# Side-chain replacements in a nanobody against YybR

The target is the putative HTH-type transcriptional regulator YybR from Methanobrevibacter.

Target sequence: MNNDKKAGKCPMELAMELISRKWVIQILRDMFFRKKRFNEFKDGKSNLSNKVLSNCLKEMEENGLISRNSDENNQSIDYTLTDKGKKLNKVIYELAMFTLTTDLGNDFYDDETKIELENIFKNTLINNY

Starting nanobody, numbered sequentially along its chain: AVQLQASGGGFVQPGGSLRLSCAASGFKFRLHDMGWFRQAPGKEREFVSYISAFSGNTYYEDSVKGRFTISRDNSKNTVYLQMNSLRAEDTATYYCAAVPSFTGNTDEENWDYWGQGTQVTVSS

The two are predicted to dock like this:
Amino acid sequence: MNNDKKAGKCPMELAMELISRKWVIQILRDMFFRKKRFNEFKDGKSNLSNKVLSNCLKEMEENGLISRNSDENNQSIDYTLTDKGKKLNKVIYELAMFTLTTDLGNDFYDDETKIELENIFKNTLINNY
Amino acid sequence: AVQLQASGGGFVQPGGSLRLSCAASGFKFRLHDMGWFRQAPGKEREFVSYISAFSGNTYYEDSVKGRFTISRDNSKNTVYLQMNSLRAEDTATYYCAAVPSFTGNTDEENWDYWGQGTQVTVSS
């Protein structure tokens, strides 16, 4: 074999090394849904401390999934998806569809609500990318 | 046509209470996050509170936490803001706003639909 590439890993294991840490998938979802500020990622995540969020964002940046951008005029920091991070859009979409198309969501959503959620997730994660 | 009609404002003394209402039409209310923003004269519009459509989770600007309570009633297509322990600095025009589910945040530029506002004046 002339290829010096590493061998013996399933592509899923390589992806899981980037996204298996708690909160990574939820933060990626939030960014697809227009969130960009540190405190915005804390909303709805009662067990997510500032220290854990900071470490998670740093790791996501080191892995090339997000960029940290500062605005010197406003002294604000935004986090945005990179081109690499944007390629996870369908992963987020299919996680939502698993819930909406199986019995997992039946106690939470009636049929009309499932259809509208499917449209929201499709527009945000598929039609915009 | 989308309409957000805010009401319930008025004049109140410091320490008083008001309840704002925002009646919505022209979109699927139960599928939208709903929020309140406010603007004092000469200042930028600032975030007050929002409530998620599905989770019911609520979010508050730090200065109103513990004093204001956002709620919604999907059967009436209405979002409310209960404002207690009012202070002079709460004086502003209060606007309700809406955005599709999961996209609510604290940035006013993110919100799609806006009401005309209701005036809240807190003075002795």

All structures and binding effects here are predicted by computation rather than measured.

## Design 1: T106I

The T106I variant's engagement with the target likely remains steady. In CDR3, threonine only grazes target E40, while isoleucine rests against target R37, and binder N110 settles against target R34. These contacts bring no clear advantage, so the starting sequence remains the working design.

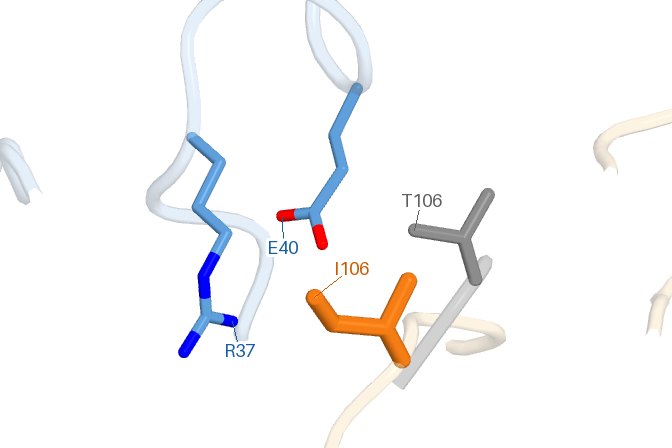
T106I near target R37 and E40, with the old side chain gray, the new one orange and target residues blue. Dashes in these pictures mark polar contacts in a single prediction; the discussion ignores those that don't recur across predictions.

## Design 2: K28T+T106S

What K28T+T106S does, basically, is leave predicted binding as it was. In CDR1, position 28 trades its salt bridge to target E116 for a hydrogen bond, while S106 in CDR3 gains hydrogen bonding to target E40. The effects may cancel, or both may be small. Neither replacement is kept.

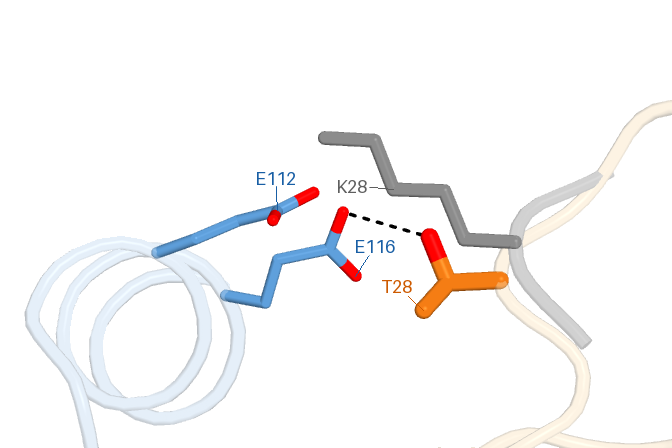
K28T beside target E112 and E116.

## Design 3: F102D

If F102D is introduced, the predicted verdict is weaker binding. This CDR3 phenylalanine lies against target F33, L117 and F121, a hydrophobic patch where burying a charge is probably costly. The variant cannot be placed reliably, so that explanation rests on the old contacts. F102 stays.

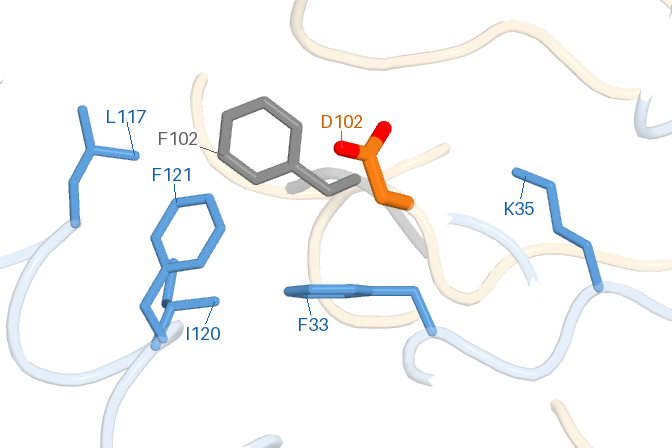
F102D with target F33, K35, L117, I120 and F121.

## Design 4: Y50R

With Y50R in place, the nanobody is expected to bind worse. The CDR2 tyrosine only brushes target K35 and D43, and the arginine variant has no dependable modelled arrangement, so the contacts do not explain the loss. Y50 stays.

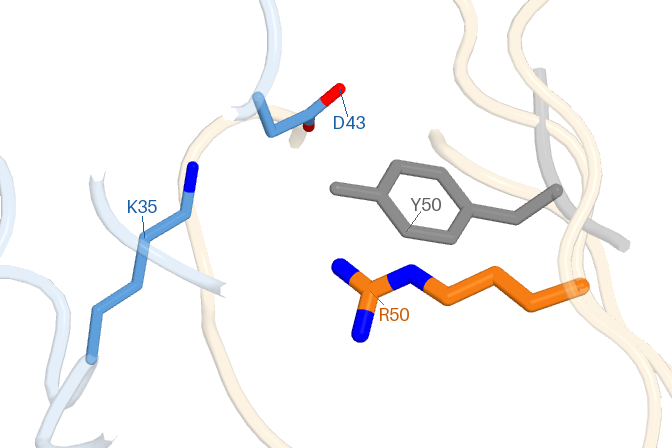
Y50R near target K35 and D43.

## Design 5: F54L

Basically, F54L moves predicted binding neither up nor down. In CDR2, phenylalanine touches target T113 and L117, whereas leucine reaches only L117. Binder N110 also loses its hydrogen bond to target R34. A smaller hydrophobic side chain seems adequate here, but the working design keeps F54.

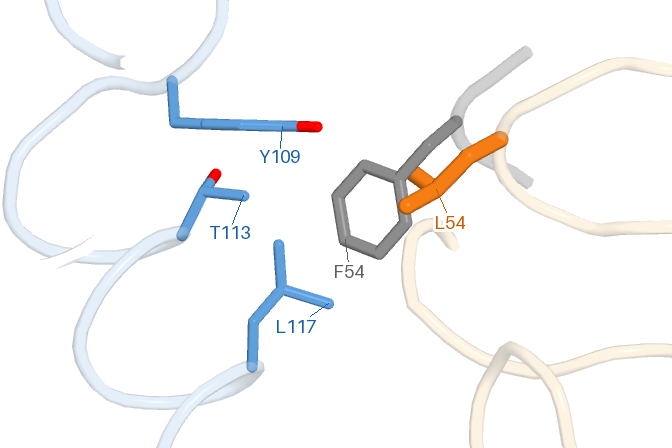
F54L with target Y109, T113 and L117.

## Design 6: F102Y

The F102Y variant's grip on the target is predicted to hold steady. Tyrosine covers target F33, L117 and F121 just as phenylalanine does, and its hydroxyl apparently adds little. It is not carried forward.

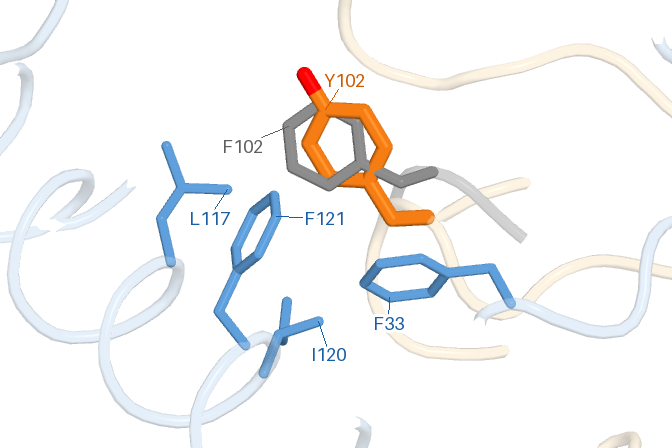
F102Y among target F33, L117, I120 and F121.

## Design 7: H32Y

What H32Y does is boost predicted binding greatly. The CDR1 histidine has no lasting target contact, but the longer tyrosine hydrogen-bonds to target E116. The nanobody shifts, bringing its K28 against target T113 and its L31 against target T113 and L117.

Binder K28 gives up its salt bridge to target E116, binder F102 leaves target L117, and binder N110 loses its hydrogen bond to target R34. A better-seated CDR1 plausibly outweighs these losses. This becomes the working design.

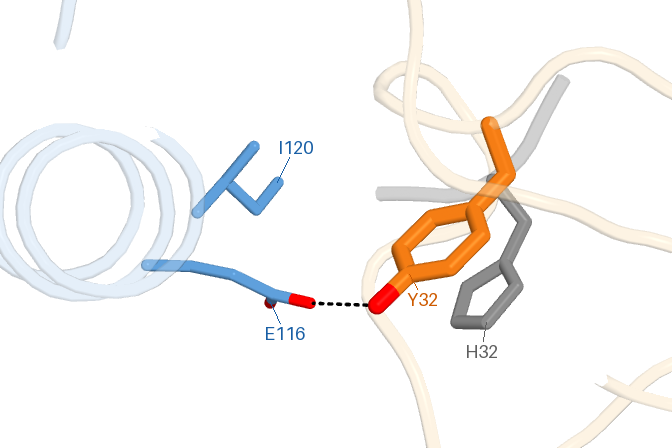
H32Y beside target E116 and I120.

## Design 8: Y59K

If Y59K is introduced, the forecast for binding is severe impairment. The CDR2 tyrosine leans on target D43 and hydrogen-bonds to it, while lysine merely skims target N39 and D43. Despite new polar contacts elsewhere, CDR1 loses packing against target T113, L117 and I120. An opposite charge seems a poor substitute for a well-placed ring and hydroxyl, and Y59 stays.

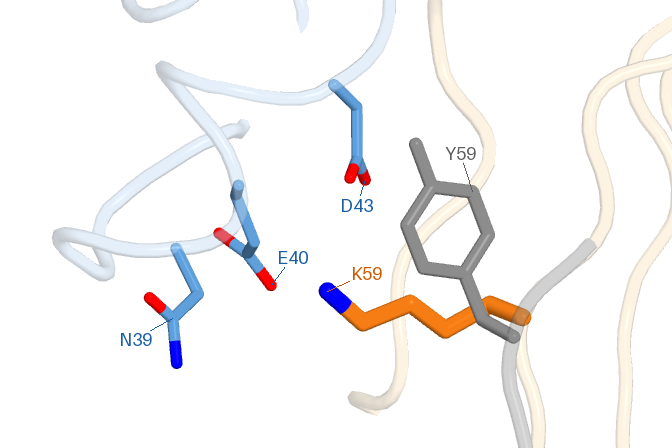
Y59K near target N39, E40 and D43.

## Design 9: K28I+T106S

With K28I+T106S in place, the nanobody is predicted to bind better. Isoleucine loses lysine's salt bridge to target E112 but preserves the packing against target E112, T113 and E116 and the backbone hydrogen bond to E116. At binder position 106, a hydrogen bond to target R37 fades to a glancing contact.

Position 28 may need shape more than charge, but the contacts do not explain the gain, and neither replacement can take sole credit. Both enter the working design.

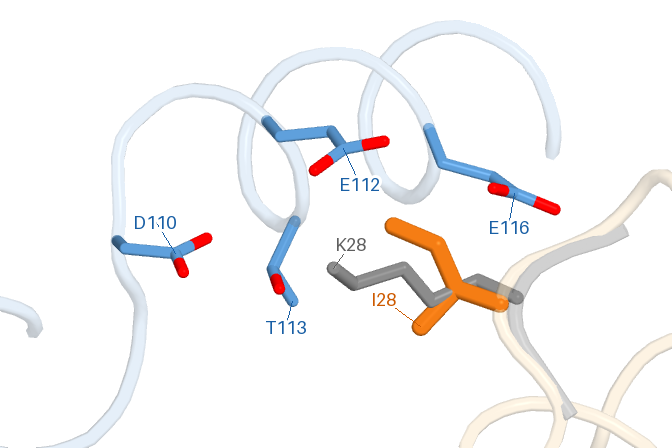
K28I with target D110, E112, T113 and E116.

## Design 10: T103S+G104D

Basically, T103S+G104D pushes predicted binding sharply downward. In CDR3, T103 rests on target F33 and G104 lies just within reach of target K35. The variant has no reliable placement. Losing threonine's methyl group or glycine's backbone freedom could be responsible, and the pair is dropped.

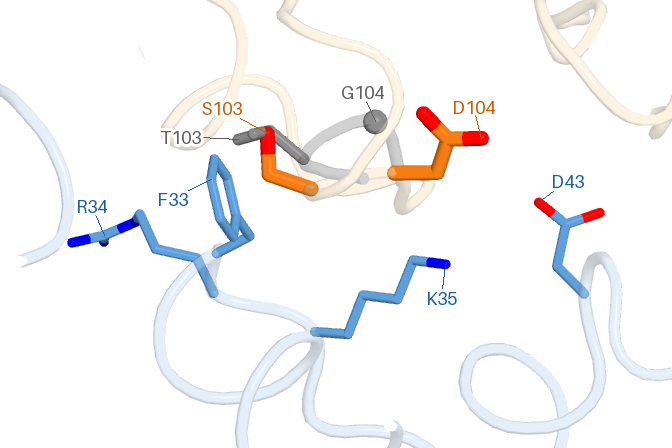
T103S+G104D with target F33, R34, K35 and D43.

## Design 11: I28F

The I28F variant's engagement with the target is expected to fade. The ring still touches target E112 and E116 but loses T113 and the backbone hydrogen bond to E116. Although binder R30 and F54 gain contacts, hydrogen bonds vanish from binder Y32 to target E116 and from binder S52 and S55 to target D43. The extra bulk may unseat both loops, and I28 stays.

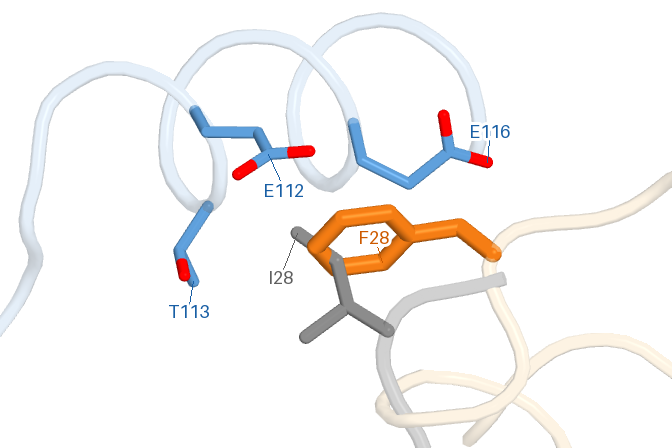
I28F against target E112, T113 and E116.

## Design 12: T103M

What T103M does is reduce predicted binding greatly. Methionine keeps threonine's contact with target F33 and also reaches target R34 and T124. Despite further gains elsewhere, binder I28 loses target T113 and its backbone bond to target E116, and binder L31 leaves target L117. A longer CDR3 side chain may lever CDR1 out of position. T103 stays.

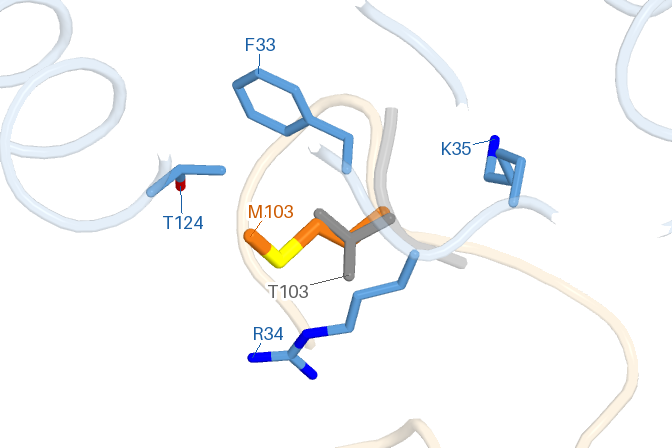
T103M with target F33, R34, K35 and T124.

## Design 13: R30S+F102Y

If R30S+F102Y is introduced, the predicted verdict is essentially no change. In CDR1, serine gives up arginine's hydrogen bonds to target T113 and the target F108 backbone. Binder Y102 touches target R29 and F33 as phenylalanine does. The arginine's bonds seem dispensable, at least in this pairing, but neither replacement is kept.

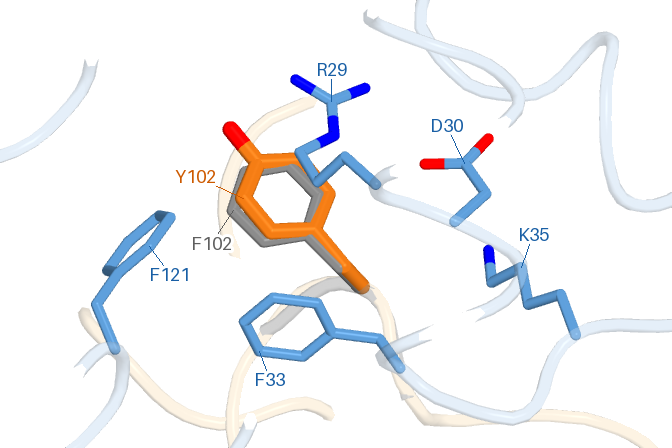
F102Y near target R29, D30, F33, K35 and F121.

## Design 14: F102M

With F102M in place, the nanobody is expected to bind about the same. Methionine retains target R29 and F33, adding target F121 and a backbone hydrogen bond to target K35. Binder I28 meanwhile loses target T113 and its backbone bond to target E116, which may offset the gains. F102 stays.

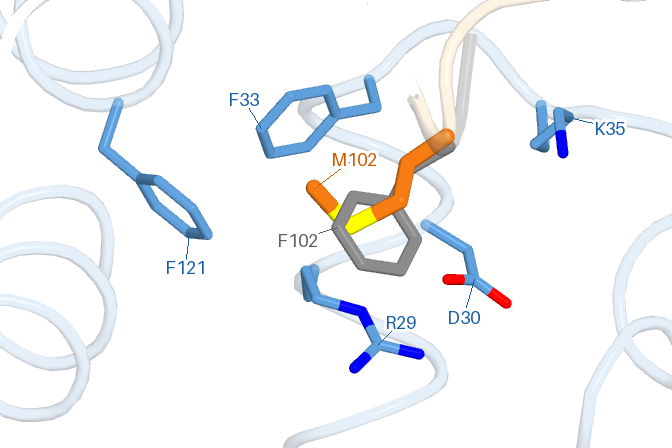
F102M near target R29, D30, F33, K35 and F121.

## Design 15: L31M+P100L

Basically, L31M+P100L drives predicted binding far down. In CDR1, M31 keeps target E116, L117 and I120 but loses T113. In CDR3, L100 touches target I120 as proline does. Other residues gain contacts, but binder I28 loses its packing against target E112 and T113 and its backbone bond to E116. Either replacement could be disturbing CDR1, and both are dropped.

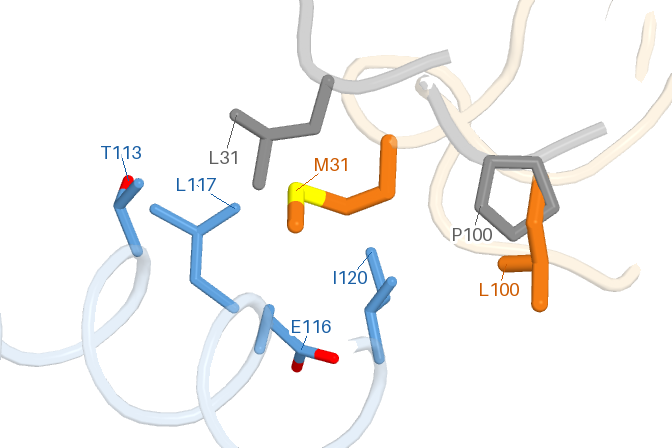
L31M+P100L along target T113, E116, L117 and I120.

## Design 16: I28Y+F102Q

The I28Y+F102Q variant's hold on the target is predicted to weaken. Y28 keeps isoleucine's packing partners but swaps the backbone bond to target E116 for a hydrogen bond to target T113. Q102 still touches target F33 and now hydrogen-bonds to target R29 and, through its backbone, K35.

Binder Y32 loses its bond to target E116, and binder S55 and N57 lose theirs to target D43. The resemblance to I28F suggests that the ring is unwelcome, although F102Q may contribute. Neither is kept.

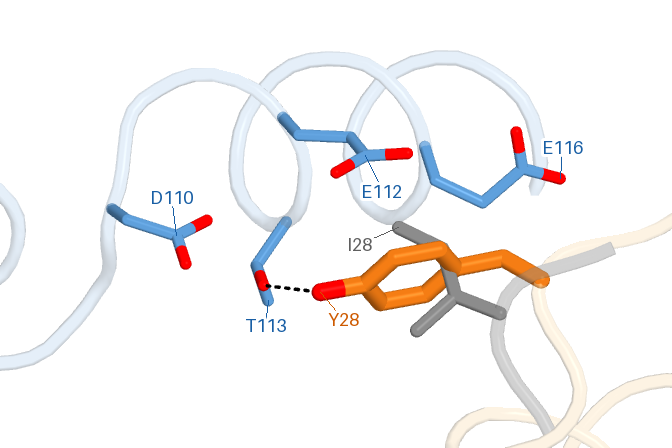
I28Y with target D110, E112, T113 and E116.

## Design 17: P100L

What P100L does on its own is cut predicted binding severely. Proline sits against target I120, and the leucine variant cannot be positioned with confidence. Since leucine is also hydrophobic, proline's restraint of the CDR3 backbone is probably what matters. This replacement could account for the loss with L31M+P100L, and P100 stays.

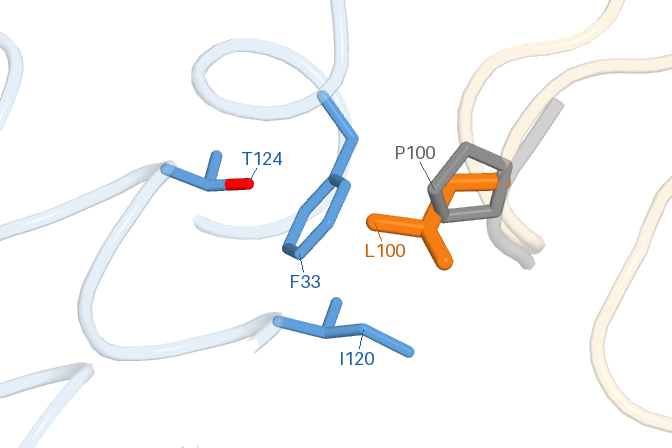
P100L with target F33, I120 and T124.

## Design 18: S101M

If S101M is introduced, the predicted verdict for binding is improvement. The CDR3 serine grazes target F33, and methionine only lightly touches target F33 and L117. The benefit may be indirect, as binder F54 now meets target G44 and binder F102 gains a backbone hydrogen bond to target K35. S101M joins the working design.

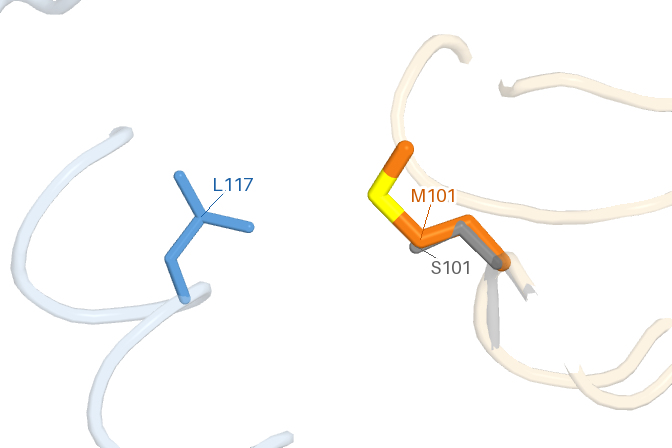
S101M near target L117.

## The final design: K28I+H32Y+S101M+T106S

Design 18 is the best overall. Its interface is confidently modelled, and it is predicted to bind far better than the start.

Final sequence: AVQLQASGGGFVQPGGSLRLSCAASGFIFRLYDMGWFRQAPGKEREFVSYISAFSGNTYYEDSVKGRFTISRDNSKNTVYLQMNSLRAEDTATYYCAAVPMFTGNSDEENWDYWGQGTQVTVSS

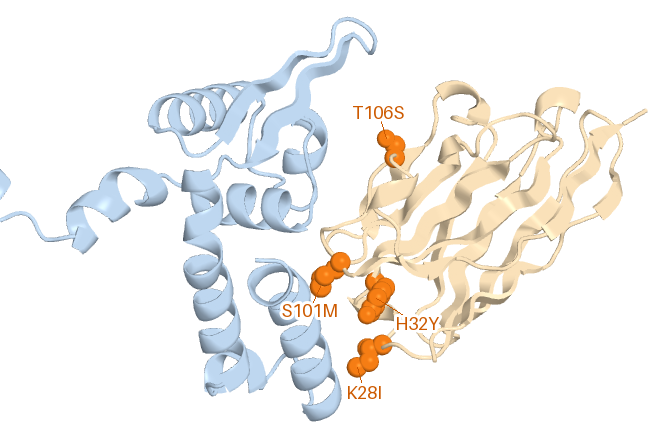
The final complex, with the target pale blue, the binder pale orange and side chains that differ from the start as orange spheres.

## What this target wants from a binder

The predictions favor a CDR1 seated along the target helix from E112 to I120. Binder Y32 supplies a ring against target I120 and a hydrogen bond to target E116, supported by aliphatic I28 and L31. In CDR2, they favor tyrosine at 59, which joins S52 and S55 in hydrogen-bonding to target D43.

In CDR3, they favor proline at 100, methionine at 101 and the compact T103 and G104 pair. Position 102 suits a large, mostly nonpolar side chain against target F33, with phenylalanine, tyrosine and methionine faring alike. Binder D107 forms salt bridges with target K36 and R37, and binder D112 with target R34, though neither position is tested. Position 106 appears tolerant.

The predictions argue against aromatic bulk at 28, positive charge at 50 or 59, leucine at 100, aspartate at 102 and methionine at 103. They also favor judging a replacement across the whole interface, because a new local contact seems to help little when CDR1 loses its seat.